Biochemist: Which surface does this minibinder cover on segregation and condensation protein B from Moorella thermoacetica?

The target is: MPLFFSDNLRAALECLLFVAGGPVSVDSLAACLGVKPGDVDELAAELQELYAREERGLQIRAVAGGYQMCTRPEFASYCEALLRPELPALSRAALETLAIIAYRQPVTRTEMEYIRGVKVDGVLNTLISRGLVQEVGRKEAPGRPILYGTTPKFLEFFGLKDLKELPPLEDVAASQENSREAGGRGSIPGHPGEE

The 70-residue starting binder is: SDAEEEARLERELASPYMRNFIRRFLQYVAATASALNNGGPNPRVTDRELEEFEAALRVLDAAAEVRRRQ

Predicted complex (target, then binder):
Amino acid sequence: MPLFFSDNLRAALECLLFVAGGPVSVDSLAACLGVKPGDVDELAAELQELYAREERGLQIRAVAGGYQMCTRPEFASYCEALLRPELPALSRAALETLAIIAYRQPVTRTEMEYIRGVKVDGVLNTLISRGLVQEVGRKEAPGRPILYGTTPKFLEFFGLKDLKELPPLEDVAASQENSREAGGRGSIPGHPGEE
Amino acid sequence: SDAEEEARLERELASPYMRNFIRRFLQYVAATASALNNGGPNPRVTDRELEEFEAALRVLDAAAEVRRRQ
Repeated sequence: MPLFFSDNLRAALECLLFVAGGPVSVDSLAACLGVKPGDVDELAAELQELYAREERGLQIRAVAGGYQMCTRPEFASYCEALLRPELPALSRAALETLAIIAYRQPVTRTEMEYIRGVKVDGVLNTLISRGLVQEVGRKEAPGRPILYGTTPKFLEFFGLKDLKELPPLEDVAASQENSREAGGRGSIPGHPGEE
Repeated sequence: SDAEEEARLERELASPYMRNFIRRFLQYVAATASALNNGGPNPRVTDRELEEFEAALRVLDAAAEVRRRQ
């Protein structure tokens, strides 16, 4: 059958809105469908009603001067999950770096690397992307390196009102207080360096 | 709805099991910091514990995202 009427035109309108990927004016739709602008409005109303009666993932919205096919708001989290790659899982190395930041903040990348003995670029980026760590300023030193600290999300996750609720380290003199001997590489007062 | 989903996620985070796990994991974080500072042995954490920590963090992420949309 070479010619179709309203059912075929309604499907054609749906197809045009899908392909456009954004708002399309009534005049453009009418020209493409070979109909009058008022016919476009009628076809769009039929599509809107059909989509509203069914639990569809998509909807047709009237926008200034035309129509747009878009996703429904209740499915936004699914769309985000598809369009963002899964974040890397936290590793033991990431947790060690998190522990340094939690207890030594504000701290620079170089200071973290000194304490860990390895580069922390990847694990630091993971902690930032998971929202546990943030930039909190810049150190007054050559190069003005970035200072890192924990986030409000870190506090919420662990159920802490503030950082003072972190469990005390058994050697308080070496971790939370100003570093009287903070040139150390994990060495502590009265203990020889090892490793 | 978003309100029902947020309430469900918050109930999961507040459960006694989850709170006990998170508290134990905070003790691991503290012990790790102490070991790195004092040169002691690194505490052990199993792959399963890491997976559970990851799962708990994903629940928090989901709850925060729902709250942001409200």

Structural biologist: Its second and third helices cover a mostly helical, hydrophobic target patch, including Leu95, Ala99, Phe157 and Phe158, bordered by Arg92, Arg104, Arg130 and Lys153. Every structure and binding effect we discuss is computed, not measured.

Biochemist: With the starting design as the current lead, what does Val29Met+Ala33Trp do?

Structural biologist: Predicted affinity falls sharply. Both original side chains sit against target Ala99, and the variant has no reliable pose. Larger residues probably lack room there.

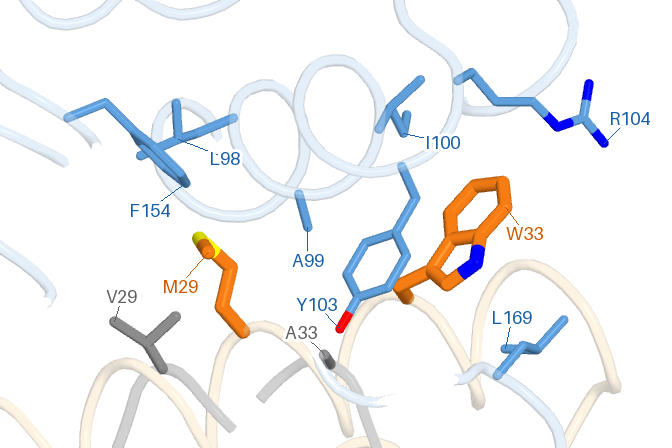
Val29Met+Ala33Trp near target Ala99 and Tyr103, with old side chains gray, new ones orange and target residues blue. Only one of the repeated predictions is pictured each time, with dashes for its possible hydrogen bonds; some don't hold up in repeat predictions, and the text doesn't count them.

Biochemist: And Ala33Ile+Asp61Gln?

Structural biologist: It is a far poorer predicted binder, with no dependable placement. Isoleucine may crowd target Ala99 and Tyr103, while glutamine lacks the charge behind Asp61's salt bridges to target Arg130 and Lys153.

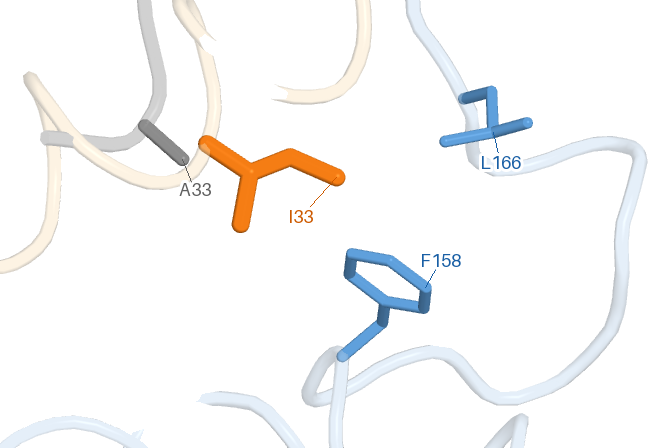
Ala33Ile, with target Phe158 and Leu166.

Biochemist: What about Val45Leu+Glu65Arg+Arg69Ile?

Structural biologist: Predicted affinity is essentially unchanged, so the current lead stays. Binder position 65 sheds a likely repulsion with target Glu80, and Ile69 meets target Ala76, Cys79 and Glu80. However, the pose shifts and binder positions 45 and 50 stop packing against target Arg92, perhaps cancelling the gains.

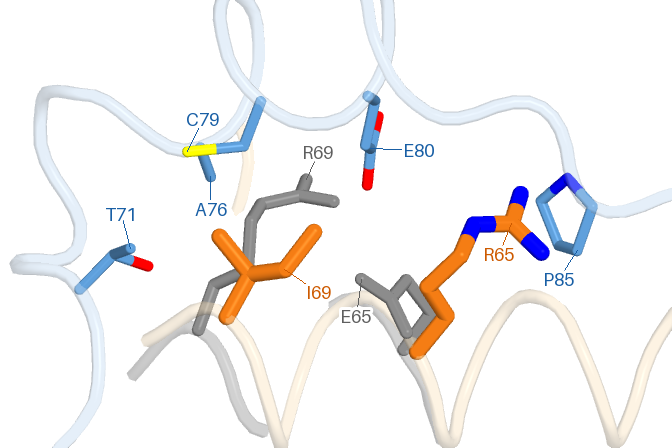
Glu65Arg+Arg69Ile, with target Ala76, Glu80 and Pro85.

Biochemist: How does Leu50Trp+Phe53Trp+Ala56Trp fare?

Structural biologist: It underperforms badly in silico. The original residues lie against target Arg92, Leu90 and Phe157. Three tryptophans may overfill this helix face, though the modelled complex is too uncertain to tell.

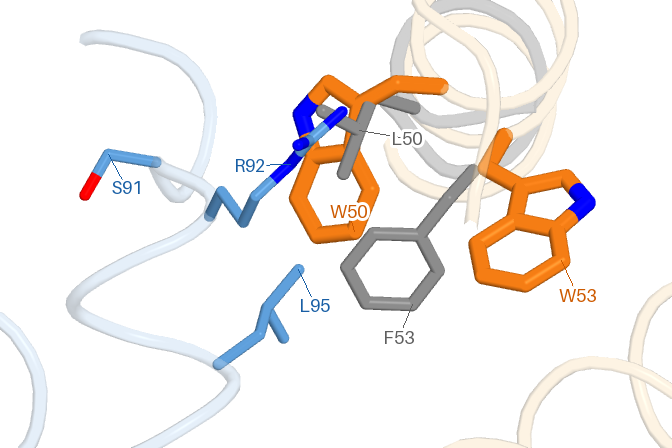
Leu50Trp+Phe53Trp, with target Ser91, Arg92 and Leu95.

Biochemist: And Thr32Lys+Asp47Glu?

Structural biologist: Predicted affinity falls steeply, and no clear binding mode remains. Lysine may be too long for Thr32's place against target Glu96 and Ala99, or glutamate may misalign Asp47's salt bridge to target Arg92.

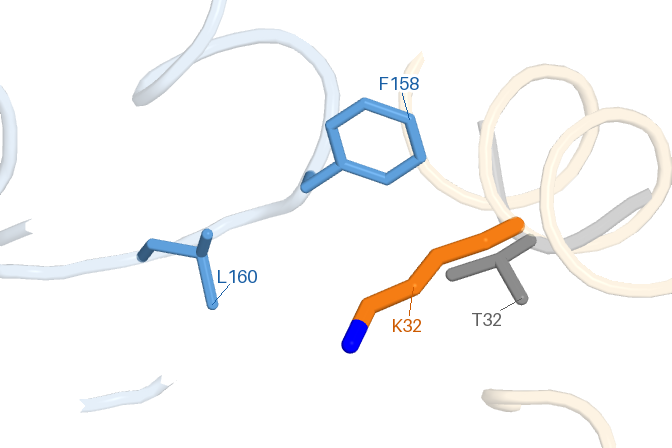
Thr32Lys, with target Phe158 and Leu160.

Biochemist: What happens with Val29Tyr+Asn38Ile?

Structural biologist: This is a much poorer predicted binder, without a trustworthy pose. Binder Asn38 has no consistent target partner, so I suspect bulk against target Ala99 again, although neither substitution is isolated.

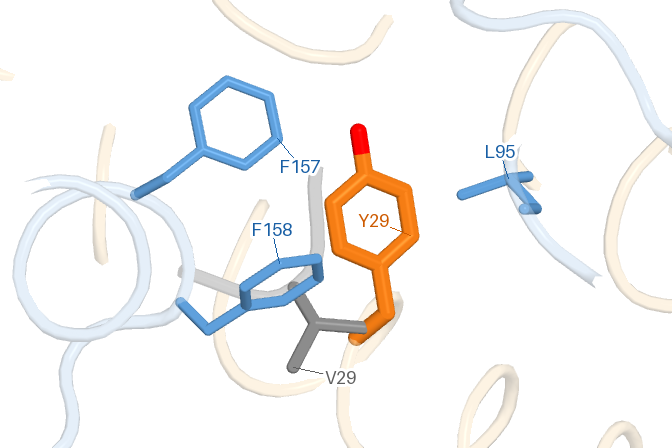
Val29Tyr, with target Leu95, Phe157 and Phe158.

Biochemist: And Asn38Val+Leu50Met?

Structural biologist: In silico it underperforms heavily and cannot be placed reliably. Of the original pair, only Leu50 steadily touches the target, at Arg92. The contacts don't explain so large a loss.

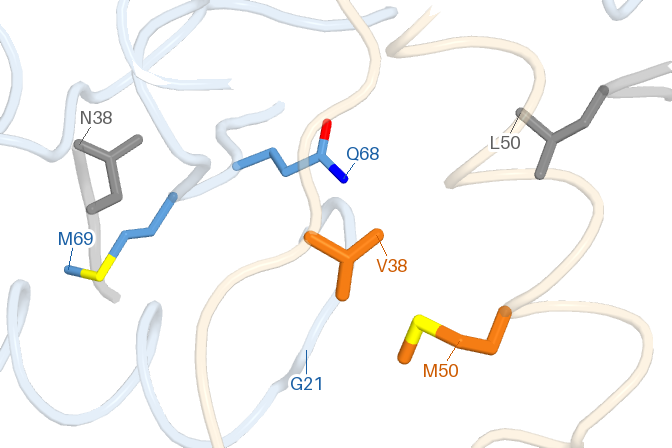
Asn38Val+Leu50Met, with target Gly21, Gln68 and Met69.

Biochemist: What does Asn38Leu+Asp47Trp+Leu57Asp give?

Structural biologist: A large fall in predicted affinity. The pose is uncertain, but tryptophan cannot keep the salt bridge to target Arg92, and aspartate puts charge where Leu57 meets hydrophobic target Leu132 and Phe157. Either could be costly.

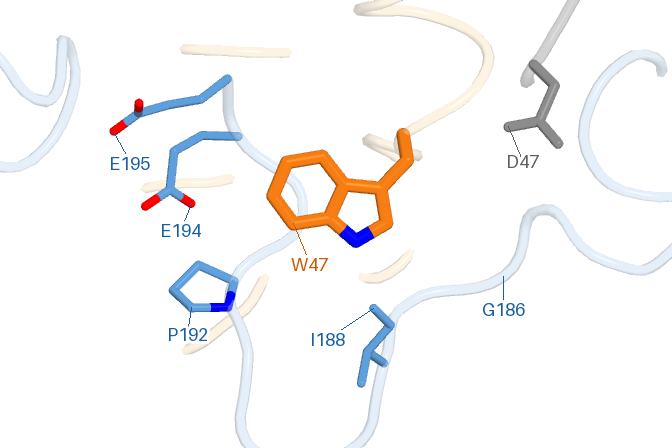
Asp47Trp, with target Ile188, Pro192 and Glu194.

Biochemist: And Leu26Phe alone?

Structural biologist: It makes a far poorer predicted binder, lacking a well-defined pose. Binder Leu26 fits against target Phe158 and Pro167, a space that apparently cannot take a rigid aromatic ring.

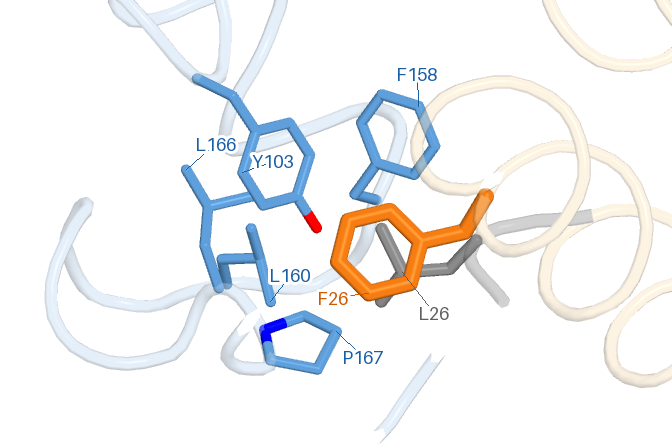
Leu26Phe, with target Tyr103, Phe158 and Pro167.

Biochemist: What about Ala64Leu?

Structural biologist: Predicted affinity rises, and this becomes the current lead. Alanine has no lasting target contact, whereas leucine reaches target Lys153 and the pose shifts. Covering the hydrocarbon part of that lysine plausibly helps.

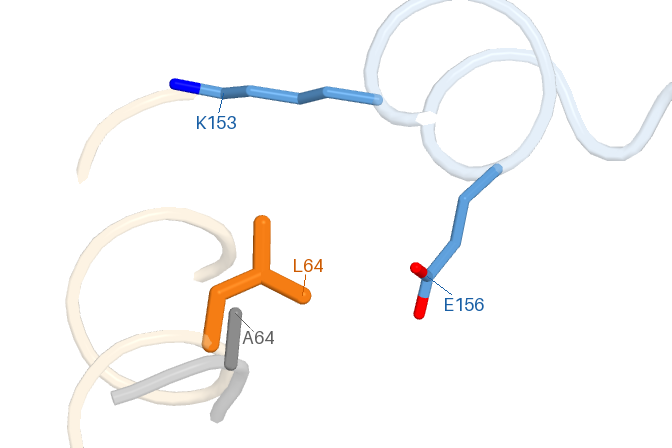
Ala64Leu, with target Lys153 and Glu156.

Biochemist: From there, what does Glu54Val+Leu57Trp+Arg69Lys do?

Structural biologist: It underperforms severely in silico, leaving the placement unclear. Valine cannot reproduce Glu54's salt bridge to target Arg130 or its hydrogen bond to the target's Leu90 backbone. Tryptophan may also crowd Leu57's site beside target Leu132.

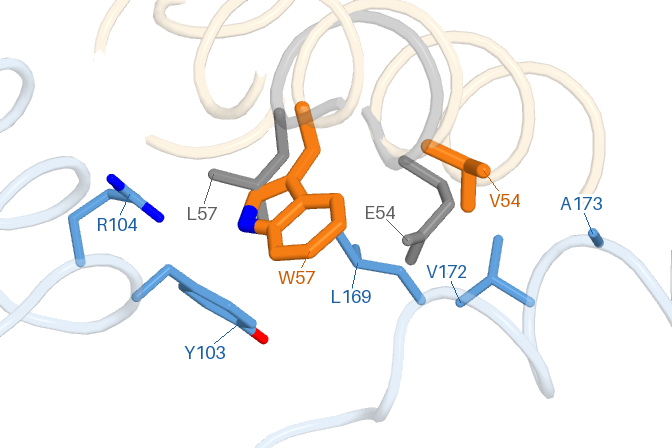
Glu54Val+Leu57Trp, with target Tyr103, Arg104 and Leu169.

Biochemist: And Pro43Ala+Glu54Met+Ala56Ile?

Structural biologist: Predicted affinity falls a long way, with no convincing pose. Binder Glu54's polar links are again removed, but extra bulk against target Phe157 or a looser binder loop without proline could contribute.

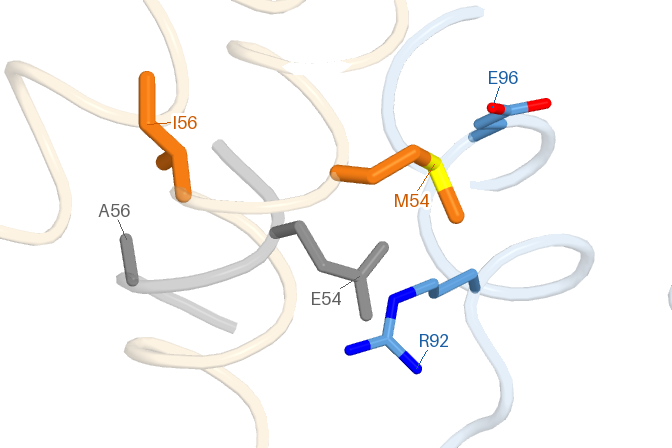
Glu54Met+Ala56Ile, with target Arg92 and Glu96.

Biochemist: How does Leu50Met+Glu52Gln fare?

Structural biologist: It is a better predicted binder, and both substitutions carry forward. Binder Leu50 touches target Leu95 going into this step, while flexible methionine lies along target Leu90, Ser91 and Arg92. Binder Phe25 also gains target Leu90. Position 52 has no regular target contact either way, yet losing its charge may matter. Methionine's earlier result may therefore reflect Asn38Val or the different background.

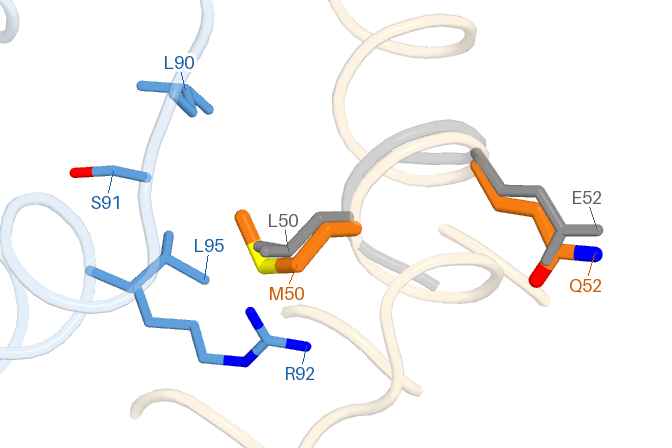
Leu50Met+Glu52Gln, with target Leu90, Ser91, Arg92 and Leu95.

Biochemist: And Asn37Gln?

Structural biologist: Predicted affinity holds about level, and the current lead stands. Asparagine hydrogen-bonds to target Arg104 and touches target Leu169, whereas glutamine only grazes them. Contacts gained and lost elsewhere may even things out.

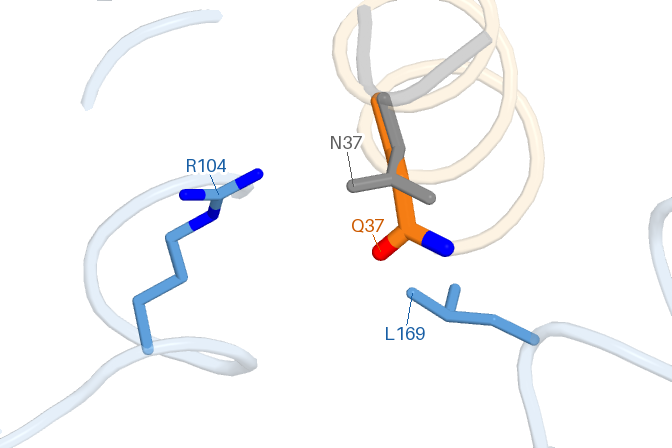
Asn37Gln, with target Arg104 and Leu169.

Biochemist: What about Asn37Leu+Thr46Ser+Leu60Phe?

Structural biologist: It outperforms the current lead in silico and replaces it. Leu37 trades the hydrogen bond for packing against target Arg104, Ile115 and Leu169. Phe60 keeps leucine's partners, target Lys153, Glu156 and Phe157, while position 46 still just brushes target Arg92. Fuller hydrophobic coverage seems likely, but no single substitution can take the credit.

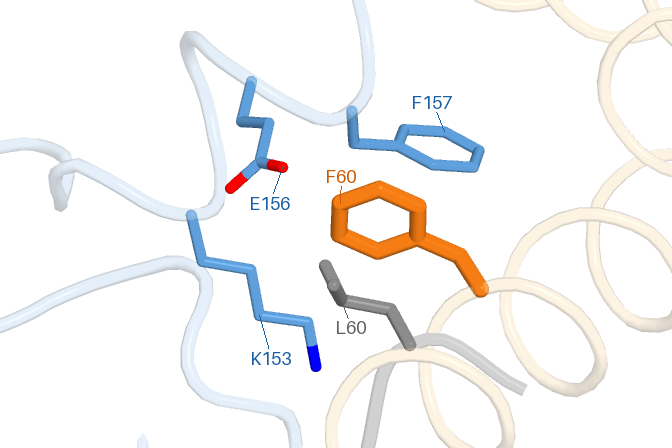
Leu60Phe, with target Lys153, Glu156 and Phe157.

Biochemist: What does Glu54Asp do?

Structural biologist: Predicted affinity falls slightly, so glutamate stays. Aspartate retains the contacts with target Ala89, Leu90 and Arg130, but binder Tyr28 and Val45 lose packing against target Leu95 and Arg92, respectively. The shorter side chain may require some readjustment.

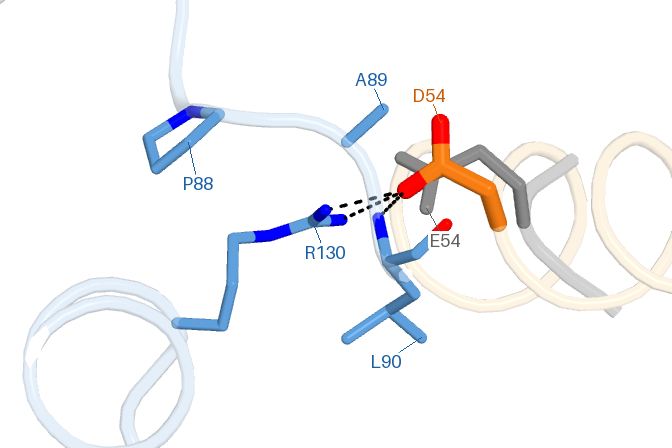
Glu54Asp, with target Ala89, Leu90 and Arg130.

Biochemist: And Arg44Tyr+Met50Ser+Arg58Trp?

Structural biologist: That step yields a poorer predicted binder. Serine loses Met50's contacts, now target Ser91, Arg92 and Leu95, and Tyr44 finds no steady partner. Trp58 exchanges a hydrogen bond to the target's Leu87 backbone for contacts with target Glu80, Arg84 and Pro85, apparently too little compensation.

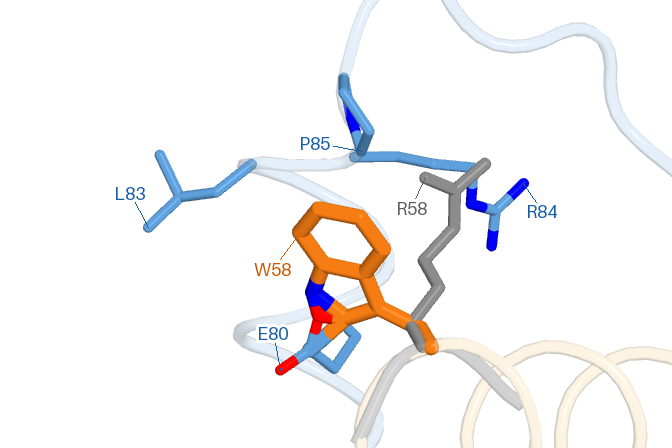
Arg58Trp, with target Glu80, Arg84 and Pro85.

Biochemist: How about Ser34Ile+Met50Ile+Glu54Gln?

Structural biologist: It underperforms in silico. Ile34 gains hydrophobic contacts but gives up a hydrogen bond to target Gln176, and Ile50 retains only target Arg92. Gln54 keeps the backbone bond to target Leu90 but loses the salt bridge to target Arg130. Any of these losses could contribute.

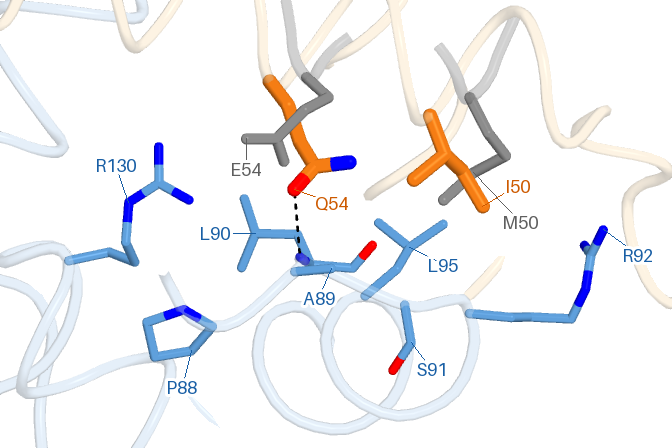
Met50Ile+Glu54Gln, with target Leu90, Arg92 and Arg130.

Biochemist: And Leu37Asp+Arg58Phe+Phe60Tyr?

Structural biologist: It is a slightly poorer predicted binder. Asp37 forms a salt bridge with target Arg104, Phe58 moves against target Tyr78 and its neighbours, and Tyr60 hydrogen-bonds to target Glu156. Lost packing may outweigh this: binder position 37 leaves target Ile115 and Leu169, and binder Leu64 leaves target Lys153.

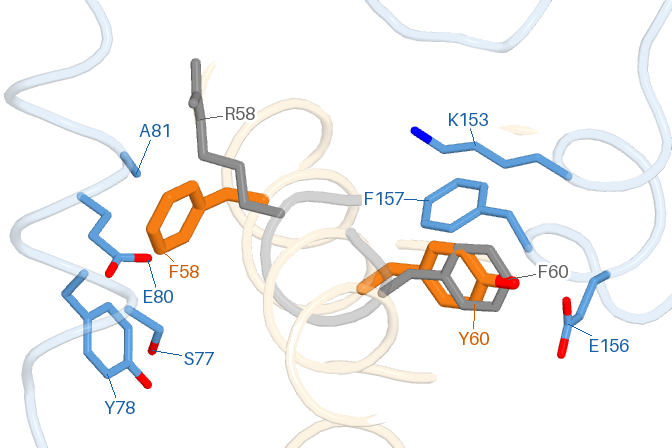
Arg58Phe+Phe60Tyr, with target Tyr78, Glu80, Glu156 and Phe157.

Biochemist: Which design ranks highest overall?

Structural biologist: The one carrying Asn37Leu+Thr46Ser+Leu50Met+Glu52Gln+Leu60Phe+Ala64Leu. It is a far better predicted binder than the start, with a confidently modelled interface.

Its sequence is: SDAEEEARLERELASPYMRNFIRRFLQYVAATASALLNGGPNPRVSDREMEQFEAALRVFDAALEVRRRQ

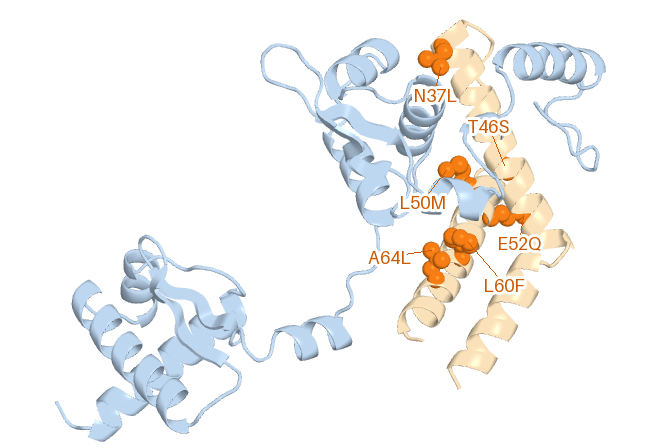
The whole final complex, with the target pale blue, the binder pale orange and side chains that differ from the start as orange spheres.

Biochemist: So what does this target want from a binder?

Structural biologist: On the binder's second helix, the predictions favor hydrophobic Ile22, Phe25 and Leu26 around target Phe158, small residues at 29, 32 and 33 over target Ala99, and leucine at 37. On the third, they favor methionine at 50, Leu57 and Phe60 against target Phe157, and Leu64 against target Lys153. Acidic binder residues at 47, 54 and 61 complement target Arg92, Arg130 and Lys153.

They argue against phenylalanine at binder position 26 and, less certainly because those substitutions come in groups, against bulk at 29, 33 or 56, removing those acidic charges, or trading hydrophobic packing at 37, 50 or 57 for short polar side chains.